The target is bacterial 50S ribosomal protein L7/L12.

Target sequence: MERDKLHLLKKVIESAENSIISAKEIIADMEGKPVKESRAIKEKAQNLSELEKDRVIEGVFDGESMIGPDNNVYPVHPNYASKSKLIPGDILKLTIDNEGSFIFKQIEPAPRKQITGELVEDNGDFRVIAEGKAYKVLLASITYYKASAGDTVVITVPEEDTENEWAAVENIIKKS

Starting minibinder sequence: DEEEELRRKIDEMRRILSQLWRRFPRQGYREFGEDEEEFDYIYQVFQYLFQMNYYLRRGEFEEALRVMERLRELQ

The two are predicted to dock like this:
């Protein structure tokens, strides 16, 4: 690596480290459960083309993020994921525009089905109990629909039974 | 060596960002409630940090620097 590029790299890394410290302070309690990675999603992502032209990246939605080739994680805005009804296995295209914004598009939906369940809450985490499974749902969807524990929820899930426990909230039927 | 250490830092940054991102939406919605402006600000910070990491991993250091400058202007 050239000396000039090394100086730029160090400067960028130091700035990023400072911004991460600030982000940690905003998110006061960063202790939580380890991120669970789905083998099926990682395998699907590895089968995607690694075309790196024009800052276009294809990846697989895992319920919260896009997983690209080589297991890279890309942040999907939860409002976009919620409004777009993304489920694990959906193939997304990320374009990094001239202003540096991440622009996501769904380009291949995973096979899916709708099922009905009951919304439950445990310590601020929401799940929908449907067909003998507890599905995780995005908090952005709960906020958008103003849903409460006990509500009936229509969720969209991958048609094939997978290890990934995420579902998209399709609709809420309020209990009262 | 120095290059290997920097590569380890870039990789560590990717891991940390992934962990923070997976927790932020939950904590962000709890902490900020209906303040969409504050949530979107923090999402933009994460977006820039992930972009910096993306460019660093590819050796596109001048692009990473430009993202760094946008992040500083945001703050």
């Amino acid at each position: 690596m050239e000396r000039d590029k090394l100086h730029l790299l160090k400067k960028v890394i130091e700035s990023a480290e400072n911004s991460i410290i600030s982000a940690k302070e905003i998110i006061a309690d960063m202790e939580g459960k380890p991120v669970k990675e789905s083998r099926a999603i990682k395998e699907k992502a590895q089968n995607l083309s690694e075309l790196e032209k024009d800052r276009v990246i294809e990846g697989v939605f895992d319920g919260e993020s896009m997983i690209g080739p080589d297991n890279n994680v890309y942040p999907v805005h939860p409002n976009y994921a919620s409004k777009s009804k993304l489920i694990p296995g959906d193939i997304l295209k990320l374009t990094i525009d001239n202003e540096g914004s991440f622009i996501f598009k769904q380009i291949e939906p995973a096979p899916r089905k709708q099922i009905t369940g009951e919304l439950v809450e445990d310590n601020g985490d929401f799940r929908v109990i449907a067909e003998g499974k507890a599905y995780k749902v995005l908090l952005a969807s709960i906020t958008y629909y103003k849903a409460s524990a006990g509500d009936t929820v229509v969720i969209t899930v991958p048609e094939e039974d997978t290890e990934n426990e995420w579902a998209a909230v399709e609709n809420i039927i309020k209990k009262s | 060596d120095e290059e290997e250490e920097l590569r380890r830092k870039i990789d560590e940054m990717r891991r940390i960002l992934s962990q923070l991102w997976r927790r932020f939406p939950r904590q962000g919605y709890r902490e900020f409630g209906e303040d969409e402006e504050e949530f979107d600000y923090i999402y933009q910070v994460f977006q820039y940090l992930f972009q910096m990491n993306y460019y660093l991993r590819r050796g596109e250091f001048e692009e990473a620097l430009r993202v760094m400058e946008r992040l500083r202007e945001l703050q």

All structures and binding outcomes described here are computed predictions, not measurements.

What does Lys9Leu/Arg57Gly do to the starting binder, the first parent? Lys9 in helix 1 touches target Ile13 and forms a salt bridge with Glu17; Arg57 in helix 2 hydrogen-bonds to target Asn72. The pair is predicted to be harmful and is dropped. The mutant cannot be placed reliably, perhaps because neither replacement can make those polar links.

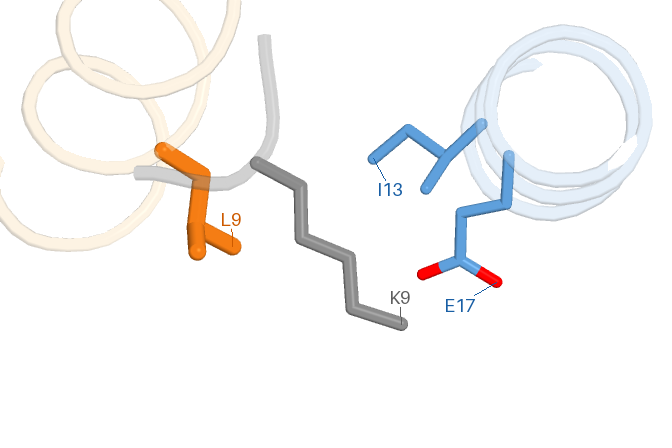
Lys9Leu beside target Ile13 and Glu17, with the old side chain gray, the new one orange and target residues blue. Throughout, dashed lines are the polar contacts of just the one model drawn; the text counts only contacts that most of the models share.

How does Arg58Lys/Glu63Asp fare? Arg58 in helix 2 pairs with target Glu52, while Glu63 in helix 3 grazes target Arg55. The change is predicted to be harmless, and the parent stays. Lys58 keeps the salt bridge, Asp63 forms one with Arg55, and binder Arg66 bonds to the target's Asn98 backbone. Conserving both charges probably explains the tolerance.

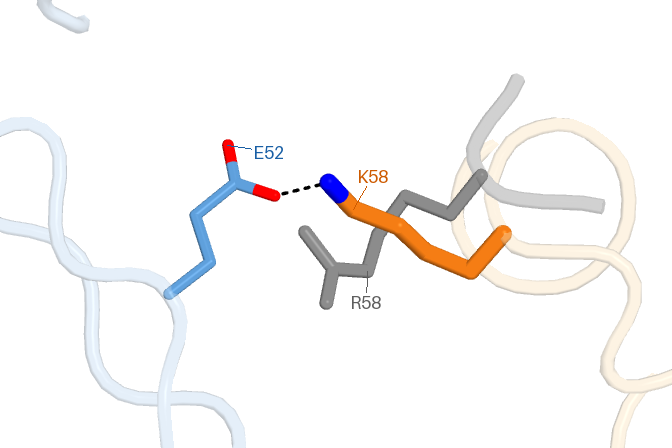
Arg58Lys beside target Glu52.

What follows from Gln27Gly, at a loop residue that only brushes target Met30? The mutant underperforms in silico and is set aside. No dependable binding pose emerges, which so faint a contact does not explain.

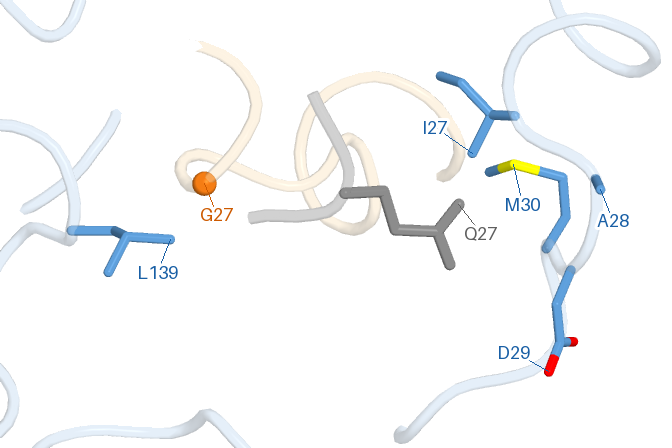
Gln27Gly laid onto the parent's pose, near target Met30 and Leu139.

And Glu2Trp/Tyr29Glu? Glu2 in helix 1 touches target Leu6 and pairs with Lys10. Loop residue Tyr29 lies against target Pro78, Leu139 and Ala140 and hydrogen-bonds to Asn79. The predicted effect is negative, so the parent remains. The mutant's placement is uncertain; losing the salt bridge or putting charge on a largely nonpolar patch could be responsible.

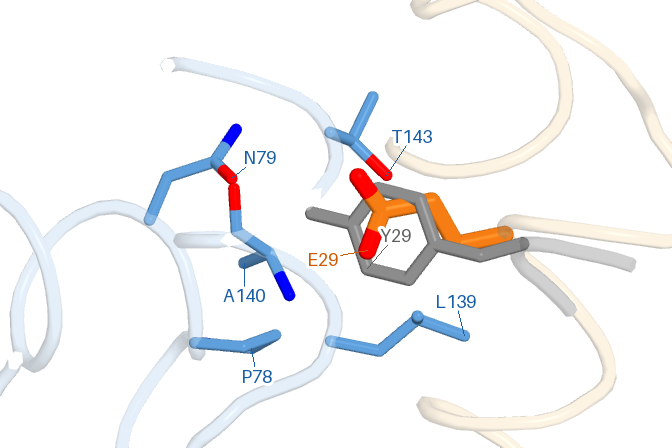
Tyr29Glu laid onto the parent's pose, near target Pro78, Asn79 and Leu139.

Does Arg23Asn/Leu71Phe matter? Arg23 in helix 1 bonds to the target's Met30 backbone, and Leu71 in helix 3 skims target Ser19. Predicted binding is about unchanged, and neither mutation is kept. Neither new residue holds a steady contact, and the pose shifts, separating binder Arg26 from target Asp125 and binder Met52 from target Ala16. These contacts seem dispensable here.

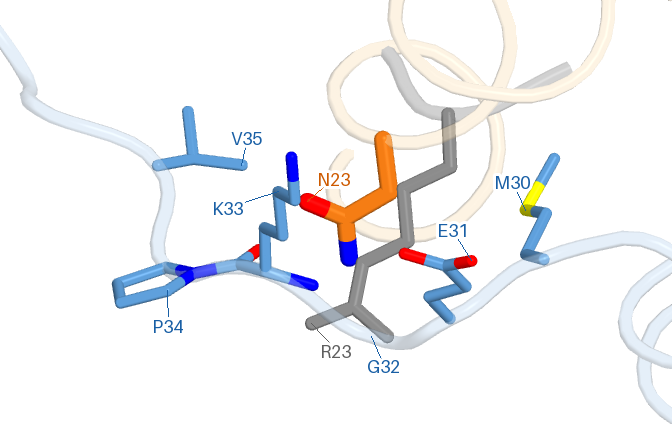
Arg23Asn beside the target loop from Met30 to Val35.

What about Asp40Glu/Tyr55Phe, both in helix 2? Asp40 hydrogen-bonds to target His77, and Tyr55 rests against target Arg55. This mutant is expected to be a stronger binder and becomes the parent. Glu40 keeps the bond and also leans on His77, while Phe55 adds target Ile96 and Gly100. Longer reach or a less polar ring may outweigh two losses: binder Tyr43's bond to target Pro75 and binder Arg58's salt bridge.

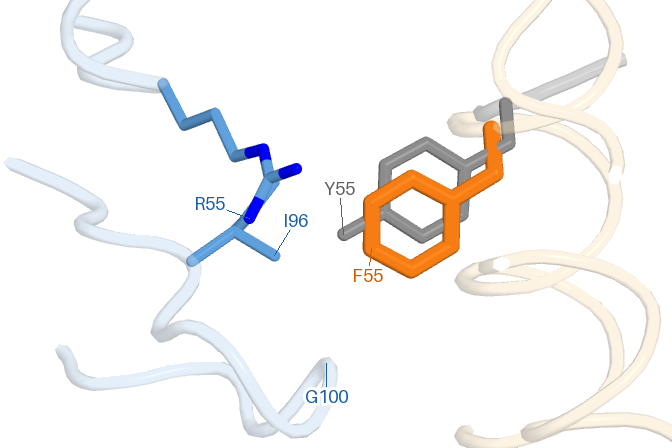
Tyr55Phe beside target Arg55, Ile96 and Gly100.

How does this parent respond to Gln27Gly/Glu31Lys, at two loop positions without steady target contacts? The pair is predicted to be harmless but is not adopted. Gly27 lightly touches target Val137, Leu138, Leu139 and Trp166, and Lys31 finds no lasting partner. Since Gln27Gly alone underperforms in the starting design, its effect apparently depends on the rest of the sequence.

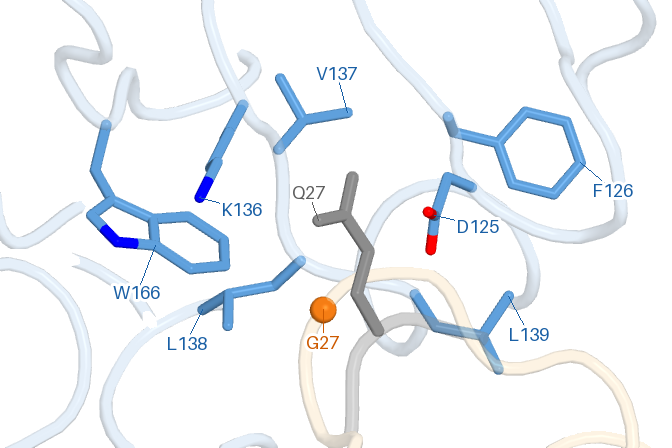
Gln27Gly near target Val137, Leu138, Leu139 and Trp166.

What happens with Arg14Lys/Tyr43Lys? Arg14 in helix 1 just reaches target Asn72; Tyr43 in helix 2 lies against target His77 and bonds to its backbone. The mutant is much less likely to bind, by the model, and is discarded. It has no reliable pose. Trading an interface ring for a charge is the likelier cause, though the mutations are not separated.

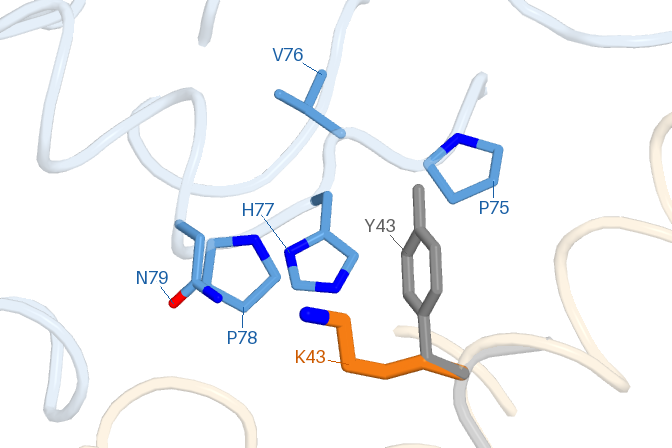
Tyr43Lys laid onto the parent's pose, beside target Pro75 to Asn79.

What of Tyr43Phe alone, which removes the hydroxyl from that same neighbor of target His77? It is predicted to be helpful and is carried forward. Phe43 gives up the hydrogen bond but lies along target Pro75, Val76, His77 and Pro78. This proline-rich stretch appears to value a nonpolar ring above the bond.

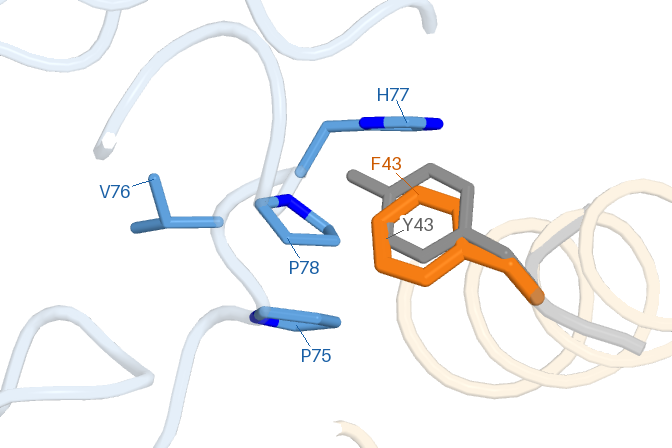
Tyr43Phe beside target Pro75, Val76, His77 and Pro78.

How does Phe39Gly/Glu40Arg compare? In helix 2, Phe39 touches target Pro78 and Glu40 bonds to target His77. The mutant underperforms in silico, leaving the parent in place. Neither replacement keeps a steady contact, and binder Phe50 loses target Val73. The missing ring, glycine's poor helix propensity or the loss of a hydrogen-bond acceptor could each contribute.

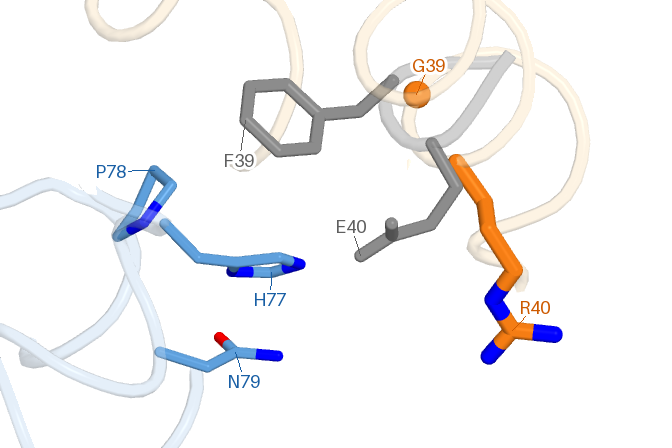
Phe39Gly/Glu40Arg beside target His77, Pro78 and Asn79.

What does Glu40Leu do by itself at that link to target His77? The predicted effect is negative, and Glu40 stays. Leu40 only grazes the histidine, and gains elsewhere, such as binder Met13 meeting target Ile20, do not compensate. Asp and Glu both bond here while Arg and Leu do not, suggesting that His77 prefers a carboxylate partner.

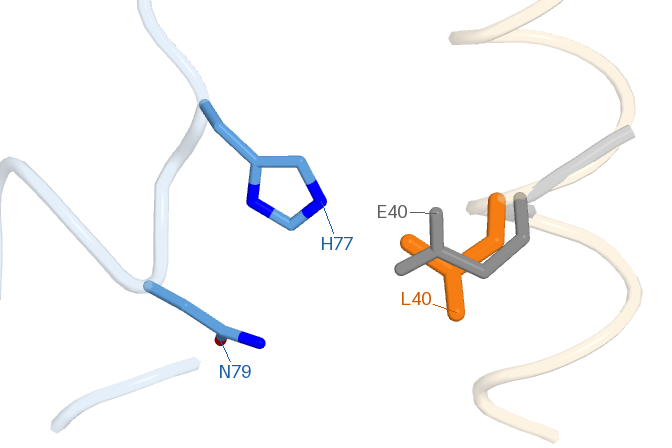
Glu40Leu beside target His77 and Asn79.

Where does Tyr29Ile/Tyr54His lead? Loop residue Tyr29 touches target Leu139, and Tyr54 in helix 2 covers target Arg55, Ile57 and Ile96. The mutant is expected to be a far weaker binder and is dropped. Ile29 meets target His77 and Pro78 instead, His54 retains only Ile96, and binder Lys9 loses its salt bridge. A smaller, more polar ring may suit the isoleucines poorly, but Ile29 could share the blame.

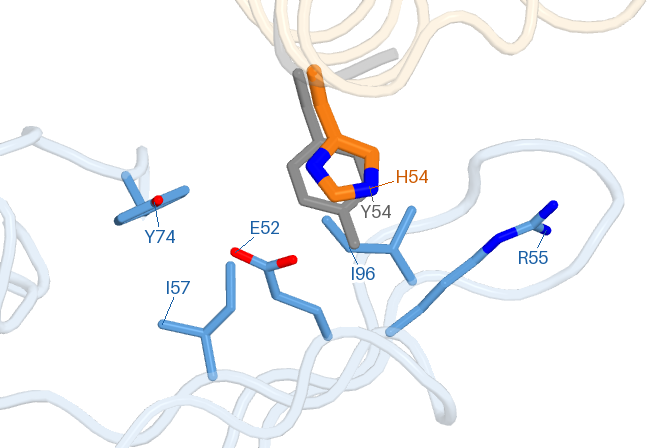
Tyr54His beside target Arg55, Ile57 and Ile96.

What comes of Ile16Glu/Glu34Phe? Ile16 in helix 1 brushes target Ile20 and Lys24, and loop residue Glu34 has no steady target partner. The mutant outperforms the parent in silico by a wide margin and replaces it. Glu16 settles against both residues, forming a salt bridge with Lys24, while Phe34 meets target Ile26 and Met30. Binder Arg14 also gains a bond to target Asn72. Charge pairing, newly covered hydrophobic surface or both may account for the gain.

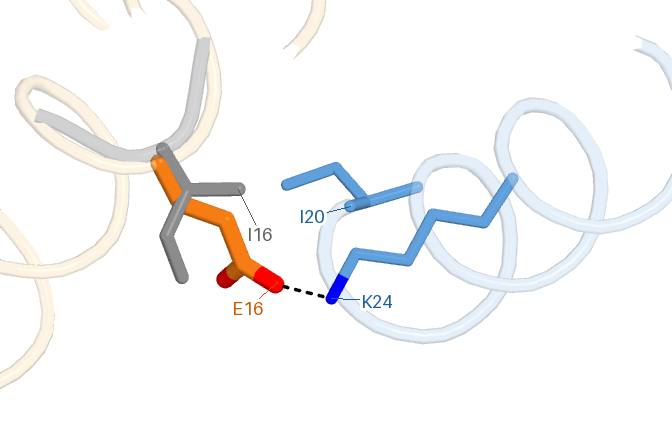
Ile16Glu beside target Ile20 and Lys24.

Does Phe61Tyr make a difference in helix 3, where the ring contacts target Met1, Lys5, Leu8 and Leu9? The predicted effect is neutral, and Phe61 is retained. Tyr61 keeps only the leucines, which may be the contacts that matter most.

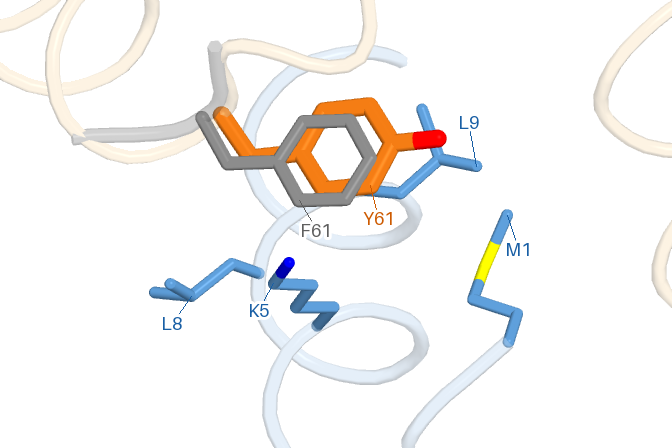
Phe61Tyr beside target Met1, Lys5, Leu8 and Leu9.

How does Gln47Arg/Gln51Ala fare in helix 2? Gln47 has no steady contact in this parent; Gln51 touches target Gly100 and Phe102 and bonds to the Gly100 backbone. The predicted effect is positive, and both mutations are kept. Arg47 takes over the bond and the Phe102 contact, while Ala51 stays against Gly100. The small alanine may make room for the long arginine, though neither is tested alone.

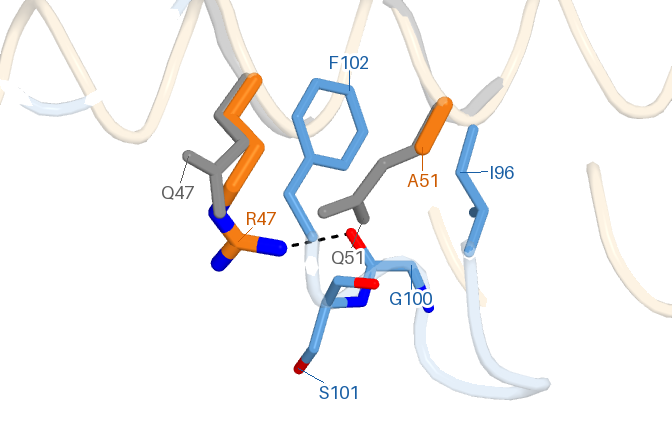
Gln47Arg/Gln51Ala beside target Gly100, Ser101 and Phe102.

This mutant is the best design overall, carrying Ile16Glu/Glu34Phe/Asp40Glu/Tyr43Phe/Gln47Arg/Gln51Ala/Tyr55Phe. Its interface is confidently modelled, and it is predicted to bind far better than the start.

Final sequence: DEEEELRRKIDEMRRELSQLWRRFPRQGYREFGFDEEEFEYIFQVFRYLFAMNYFLRRGEFEEALRVMERLRELQ

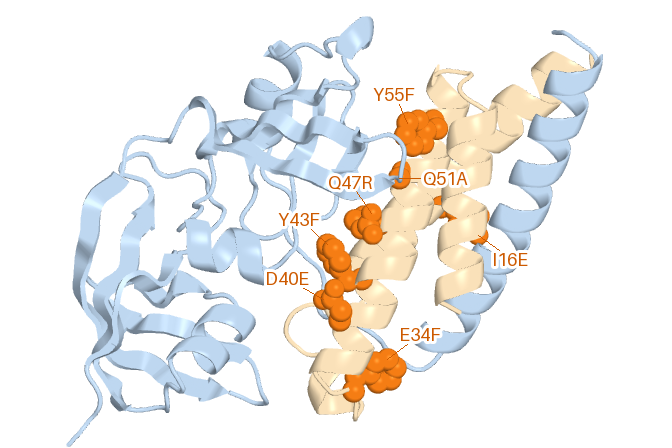
The final complex, with the target pale blue, the binder pale orange and the mutated side chains as orange spheres.

The predictions favor a binder whose helix 2 offers a carboxylate at position 40 to target His77 and phenylalanine at 43 to the stretch around it. Paired mutations give less certain support to Tyr54 and Phe55 near target Ile96, Arg47 with Ala51 at target Gly100, Glu16 opposite target Lys24, and Phe34 against target Ile26 and Met30. Either Phe or Tyr serves at binder position 61. The predictions disfavor leucine at 40 and, more tentatively, positive charge at 40 or 43, histidine at 54, and loss of the rings at 29 and 39.